The target was a short chain dehydrogenase from Pseudomonadota.

Target sequence: MRGQSLAKVTGETMLQVFNIDCVGPLRVVQRLAERVAVAKGVIANVSSKMGSSEDNSSGGTYAYRAAKAGLVIVSKSMAVDLAPLGVQVITLHPGWVATDMTGNSGLIDVDTSVAGMCRVINEARDYSPGQFIAFDGKVVPY

Starting minibinder sequence: MARRRLRWFKLPDGRTIGAQYTEDEDGDFVSIDTVVLMRPSPDDPPYLVAMLELTDALPEGVEVWDEDLDD

Every structure and outcome here came from computational prediction, and none from an experiment.

In the first round, R4Q was predicted to benefit binding. The starting binder could not be placed reliably on the target, whereas Q4, in the binder's first strand, lay against target I20 and hydrogen-bonded to its backbone. A shorter, neutral amide probably suited this partly nonpolar site better than arginine. The variant became the working design.

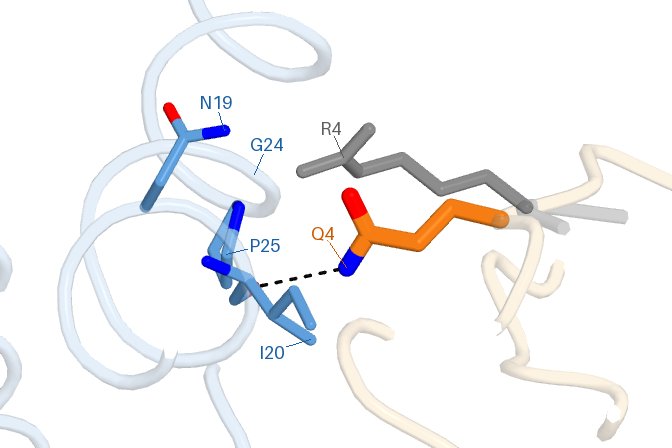
R4Q near target N19, I20, G24 and P25, with the old side chain in gray, the new one in orange and the target's residues in blue. Dashes in these pictures mark polar contacts in a single prediction; the text follows the consensus of the predictions, so the two can differ.

The E67D variant was predicted to bind worse and was discarded. E67, in the binder's fourth strand, had formed salt bridges with target R31 and R35, but with aspartate the binder's position became uncertain. The charge was unchanged, which suggested that glutamate's extra methylene was needed to reach the arginines.

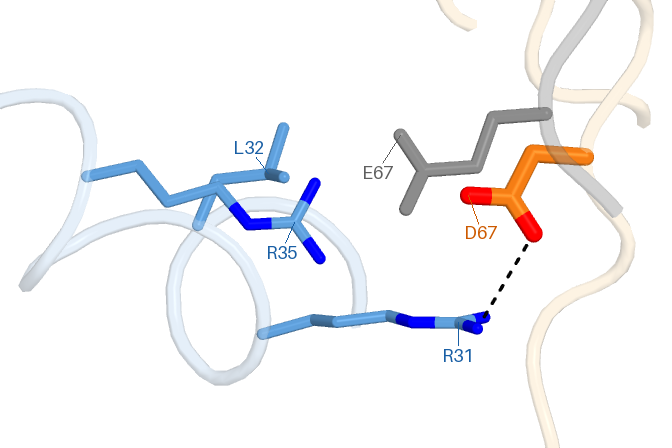
E67D with target R31, L32 and R35.

With M38L, the binder was expected to bind about as before. Methionine in this binder loop had rested against target R35, V36 and A39. Leucine kept V36 and A39 but lost R35, while binder D71 gained a salt bridge to target R31. Either hydrophobic side chain appeared adequate, and M38 stayed.

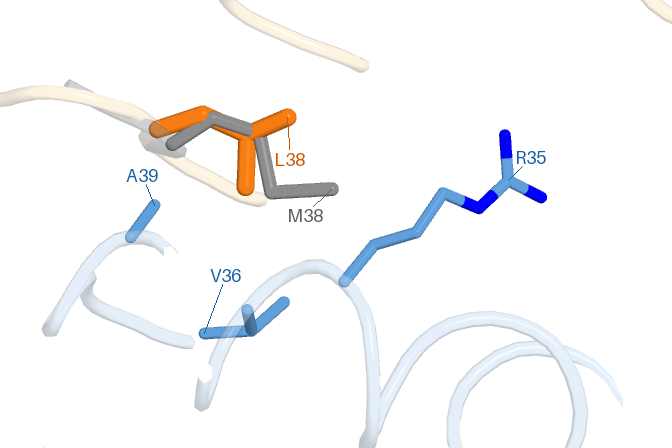
M38L with target R35, V36 and A39.

Following Q4Y, P45Q and E67Y, the binder was predicted to bind less tightly, and the set was rejected. No reliable binding arrangement remained. Binder Q4 had held target I20, P45 in the binder's helix had grazed target C118 and N122, and E67 had paired with the target's arginines. Losing that negative charge was a plausible cause, though it was not tested separately.

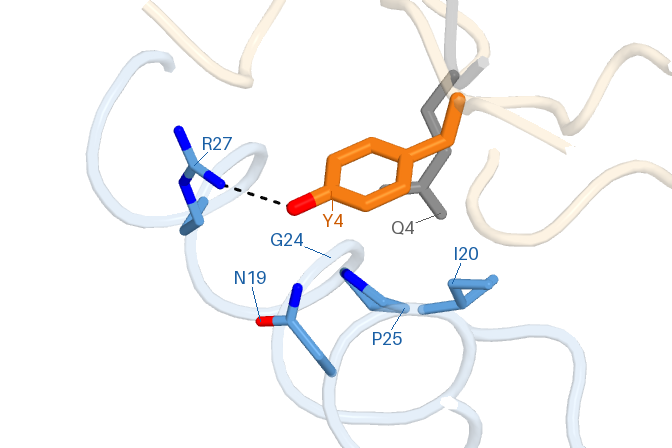
Q4Y with target N19, I20, G24, P25 and R27.

Together, I32M, V49Y and E67D were predicted to harm binding and were dropped. Binder I32, in the third strand, had brushed target V46, and helical V49 had sat against target V114 and A115. The variant could not be docked with confidence. Since E67D alone had done the same, little could be learned about its companions.

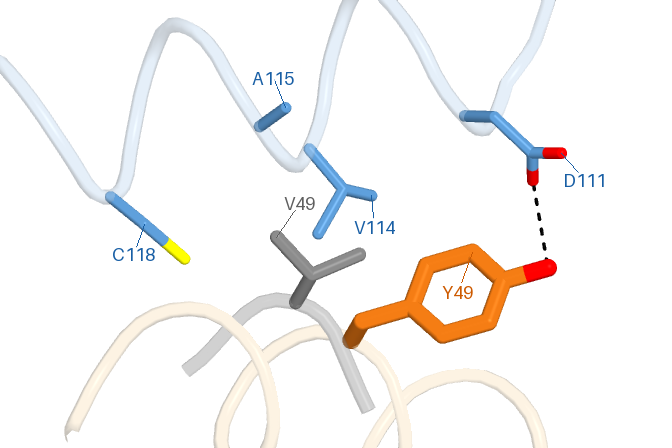
V49Y with target D111, V114, A115 and C118.

The variant carrying V35I, L37V and E53L had a better predicted interface and became the working design. Binder positions 35 and 37 kept their backbone hydrogen bonds to target A44 and V42, pairing the third strand with a target strand. The larger I35 reached target V46 as well as I121. In the binder's helix, L53 made no lasting contact but removed a negative charge near target D111. Relieved repulsion and the strand preference of β-branched residues could both have helped, despite lost contacts from binder V49 to target A115 and binder L52 to target V114.

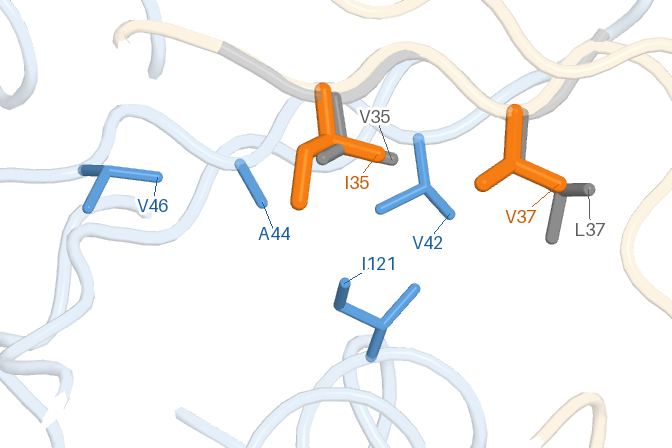
V35I and L37V with target V42, A44, V46 and I121.

With Q20L, D33N and I35V, the binder was expected to bind more readily, and all were carried forward. In the binder's second strand, L20 traded glutamine's hydrogen bond to the backbone of target G24 for nonpolar contact with G24 and P25, while still touching V28. Binder N33 kept its backbone pairing with target V46 and turned a like-charge encounter with target D21 into a hydrogen bond. Restoring binder V35 gave up its side-chain contact with target V46. The better chemical matches at 20 and 33 were likely contributors, but neither was isolated.

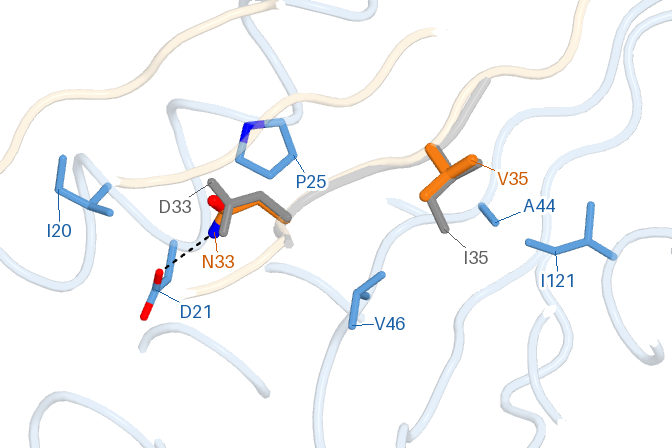
I35V and D33N with target I20, D21, P25, A44, V46 and I121.

Following T22V and M38E, predicted binding weakened, and neither was kept. Valine at binder position 22, in the second strand, touched target I20 as threonine had. Binder E38, however, retained only target A39, losing R35 and V36, and binder Q4 lost its hydrogen bond. Given the earlier tolerance of leucine, a charge on this hydrophobic patch seemed the likelier problem.

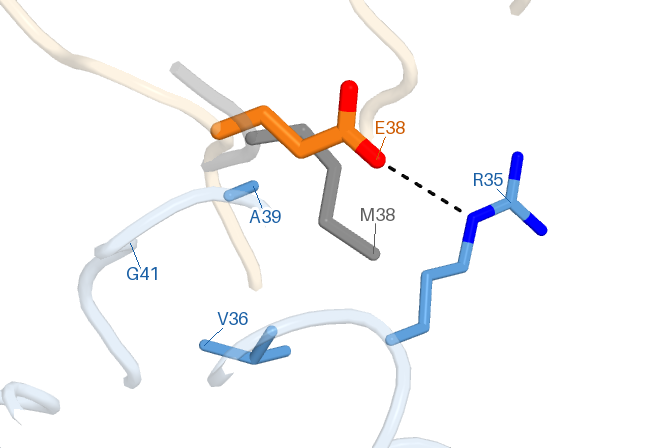
M38E with target R35, V36, A39 and G41.

The pair Q4Y and P42A was predicted to be very harmful and was rejected. Binder Y4 hydrogen-bonded to the backbone of target N19 as well as I20 and added contact with G24. Binder position 42, early in the helix, had no persistent partner before or after, although binder P40 lost contact with target G41. These contacts did not explain so large a decline.

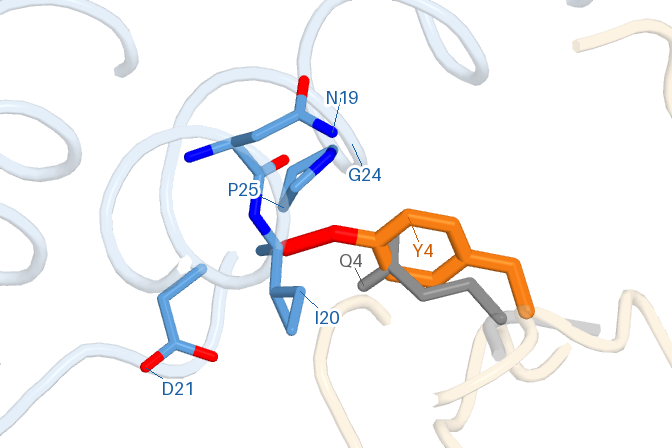
Q4Y with target N19, I20, D21, G24 and P25.

The L48T variant was predicted to bind about the same, so leucine stayed. L48, in the binder's helix, had only skimmed target C118, and threonine skimmed C118 and N122. Nearby, binder L54 gained contact with target V114 while binder P40 lost target V42. So light a contact apparently demanded little of the side chain.

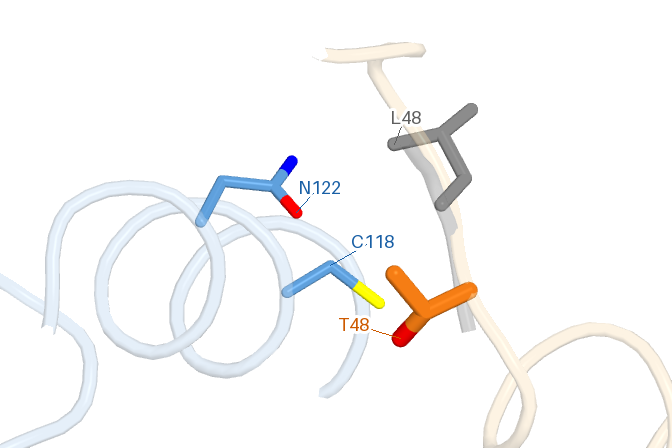
L48T with target C118 and N122.

With T34H, the binder was expected to bind far less readily, and threonine was retained. T34, within the binder's pairing strand, had nestled against target V28 and hydrogen-bonded to target N45. Histidine left the binder without a dependable placement, probably because its ring could not fit where a compact, hydroxyl-bearing side chain had.

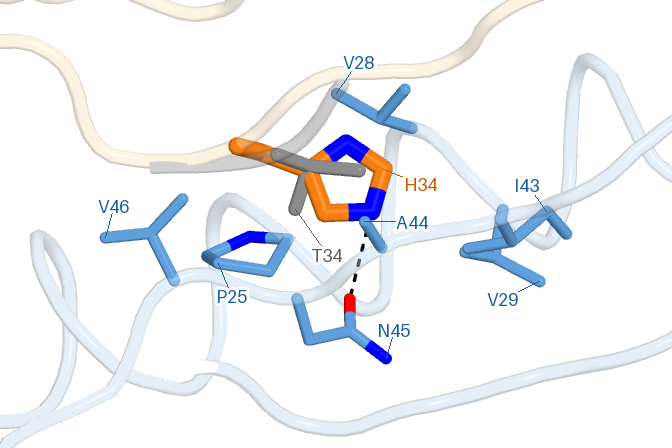
T34H with target P25, V28, I43, A44 and N45.

Following G18T and V49A, the binder was predicted to bind more tightly, giving a new working design. Binder T18, in the second strand, lightly touched target L32, where glycine had made no steady contact. Binder A49 only grazed target V114 and C118, where valine had pressed on C118. Elsewhere, binder W8 gained target R35, and binder V36 gained target L32 and V36. Some contacts disappeared, including the salt bridge from binder E67 to target R35. A firmer strand and a smaller helix residue may have let the binder settle differently.

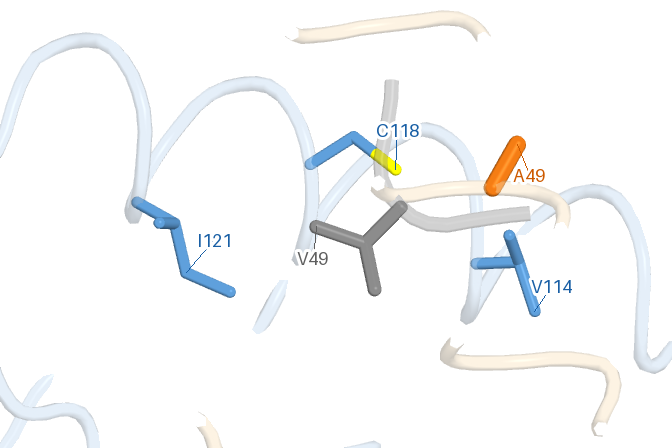
V49A with target V114, C118 and I121.

The combination of L53P and D70S was predicted to harm binding and was set aside. Binder L53 had by then come to lie against target V114. Proline lost that contact, and neighboring L52 lost target M117, consistent with a disturbed helix. In the binder's tail, D70 had brushed target R27, whereas S70 hydrogen-bonded through its backbone to target R31, evidently without making up the difference.

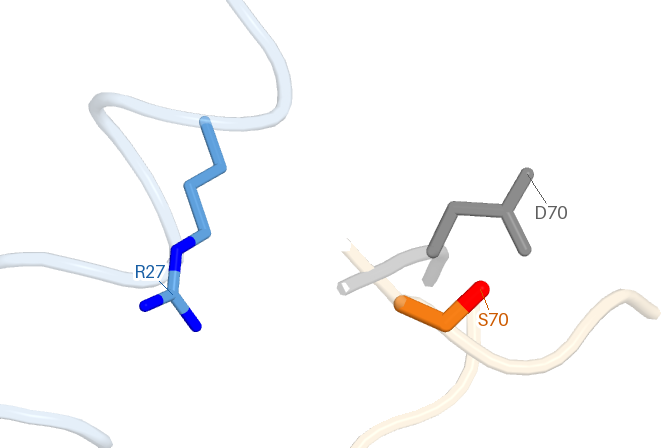
D70S with target R27.

The V35S variant had a far worse predicted interface and was rejected. Serine preserved the backbone bond to target A44 but lost valine's contact with target I121. Binder T22, M38 and L48 also lost contacts, with target I20, L32 and I121 respectively, although binder T34 gained some. Valine and isoleucine had both served at position 35, suggesting that a hydrophobic, β-branched residue supported the pairing strand and its surroundings.

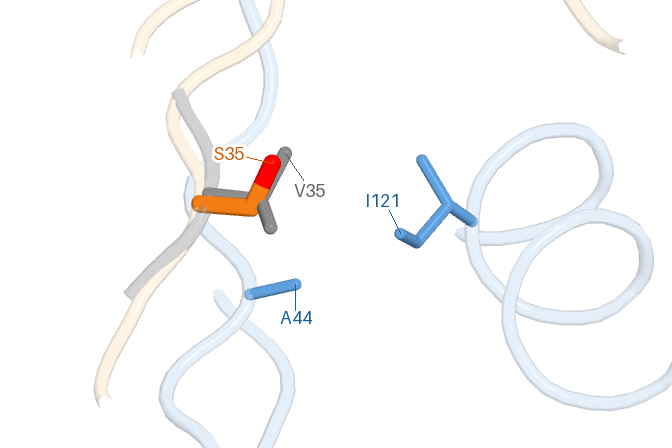
V35S with target A44 and I121.

With M1Q, V37A and S41K, the binder was expected to bind less readily, and the working design stood. The binder's N-terminal residue lost its contact with target Q16. Binder A37 kept the backbone bond to target V42, and loop residue K41 brushed target N122 as serine had. Binder M38 and L52 lost target L32 and M117. Removing hydrophobic bulk at 1 or 37 may have loosened the fit.

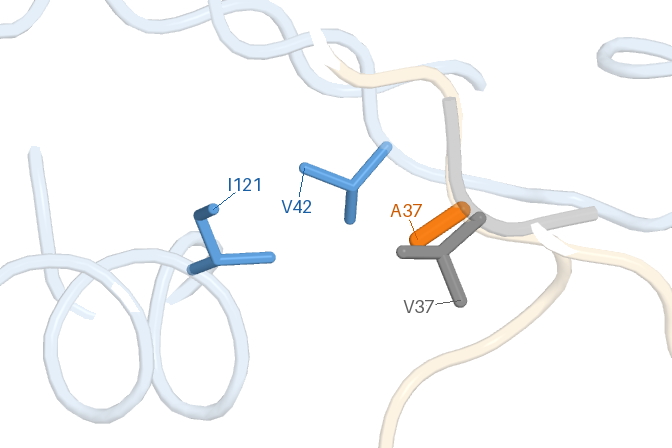
V37A with target V42 and I121.

Following E23V and P45D, the binder was predicted to bind more tightly, and both were adopted. Binder position 23, in the second strand, had no stable target partner either way. Binder D45 replaced proline's nonpolar contact with target N122 by a hydrogen bond, a natural match for an amide, while binder P42 also came against N122. Binder T18 and M38 gained target L32 and A39, whereas binder V35, M38 and L69 lost target I121, L32 and G24. The new hydrogen bond offered a plausible explanation, though V23 might also have steadied its strand.

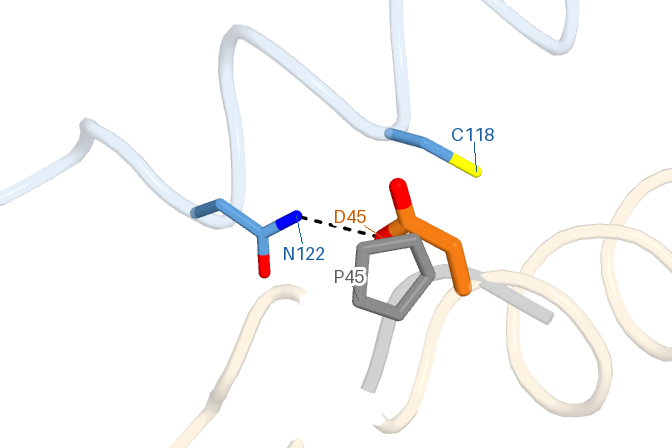
P45D with target C118 and N122.

Combined, Q4Y, L6E and P42Q were predicted to be very harmful and were discarded. Binder Y4 touched target I20 and G24 but lacked glutamine's hydrogen bond, and binder Q42 lost target N122. In the first strand, binder E6 exchanged leucine's contact with target V28 for a salt bridge to target R31, while binder E67 lost its own bridge to that arginine. The new charge thus appeared merely to displace an existing partner, at the cost of a hydrophobic contact.

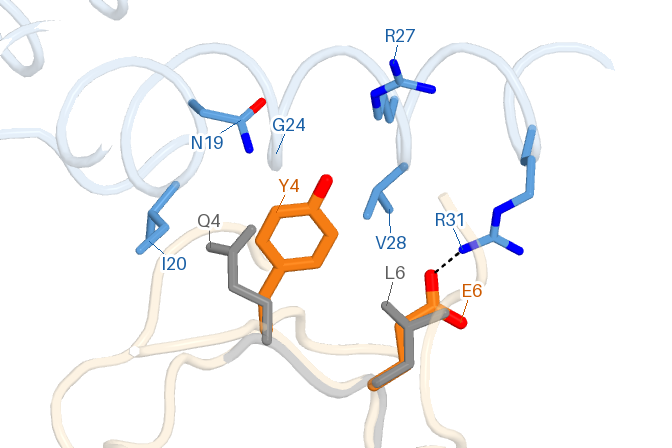
Q4Y and L6E with target N19, I20, G24, R27, V28 and R31.

The variant with N33F and D68Q was predicted to bind far worse and was not kept. Binder F33 retained the backbone pairing with target V46 and lay against target I20, D21 and P25, but gave up the hydrogen bond to D21. Binder T22 and P42 lost target I20 and N122. Binder position 68, in the fourth strand, only grazed target R31 before and after, so the aromatic ring beside a carboxylate was the likelier cause.

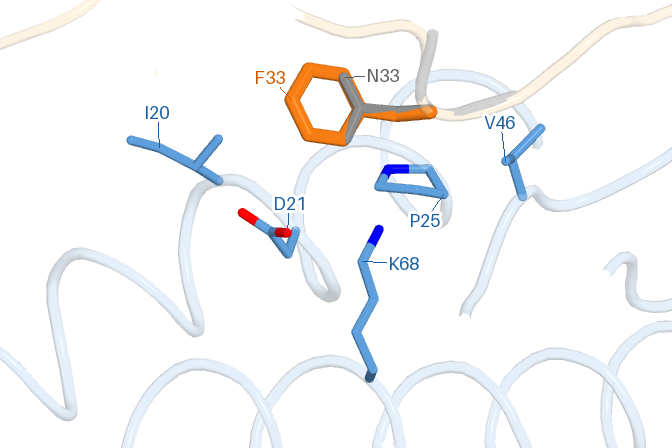
N33F with target I20, D21, P25, V46 and K68.

The best design overall was the one reached with E23V and P45D, which also carried R4Q, G18T, Q20L, D33N, L37V, V49A and E53L. It had a confidently modelled interface and was predicted to bind far better than the start.

Final sequence: MARQRLRWFKLPDGRTITALYTVDEDGDFVSINTVVVMRPSPDDDPYLAAMLLLTDALPEGVEVWDEDLDD

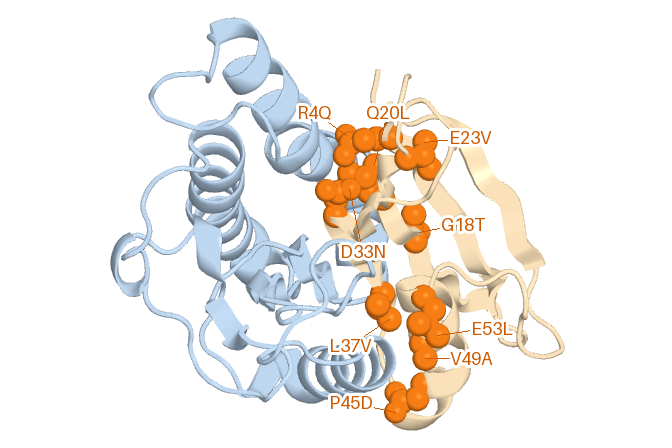
The whole final complex, with the target in pale blue, the binder in pale orange and side chains that differ from the start as orange spheres.

For this target, the predictions favored a binder strand whose positions 33, 35 and 37 paired with the backbone of target V46, A44 and V42. That strand did best with a neutral amide at 33 facing target D21, a compact threonine at 34 bonding to target N45, and valines from 35 to 37. Around it, hydrophobic binder residues L6, W8, L20, V36 and M38 covered the target's helical surface from G24 to A39, while the binder's helix presented L48, L52 and L53 to target V110, V114, C118 and I121. Polar contacts completed the interface: binder Q4 to the backbone of target I20, D45 to target N122, and a full-length glutamate at 67 to target R31.

The clearest things to avoid, each predicted to be harmful alone, were histidine at binder position 34, serine at 35 and aspartate at 67. Evidence from combined replacements also argued against acids facing target D21 or D111, charges at the binder's hydrophobic positions 6 and 38, aromatic rings at 4 and 33, and proline at 53. Added contacts did not by themselves improve predicted binding, and the favored designs matched side-chain size and polarity to each site while preserving the strand pairing.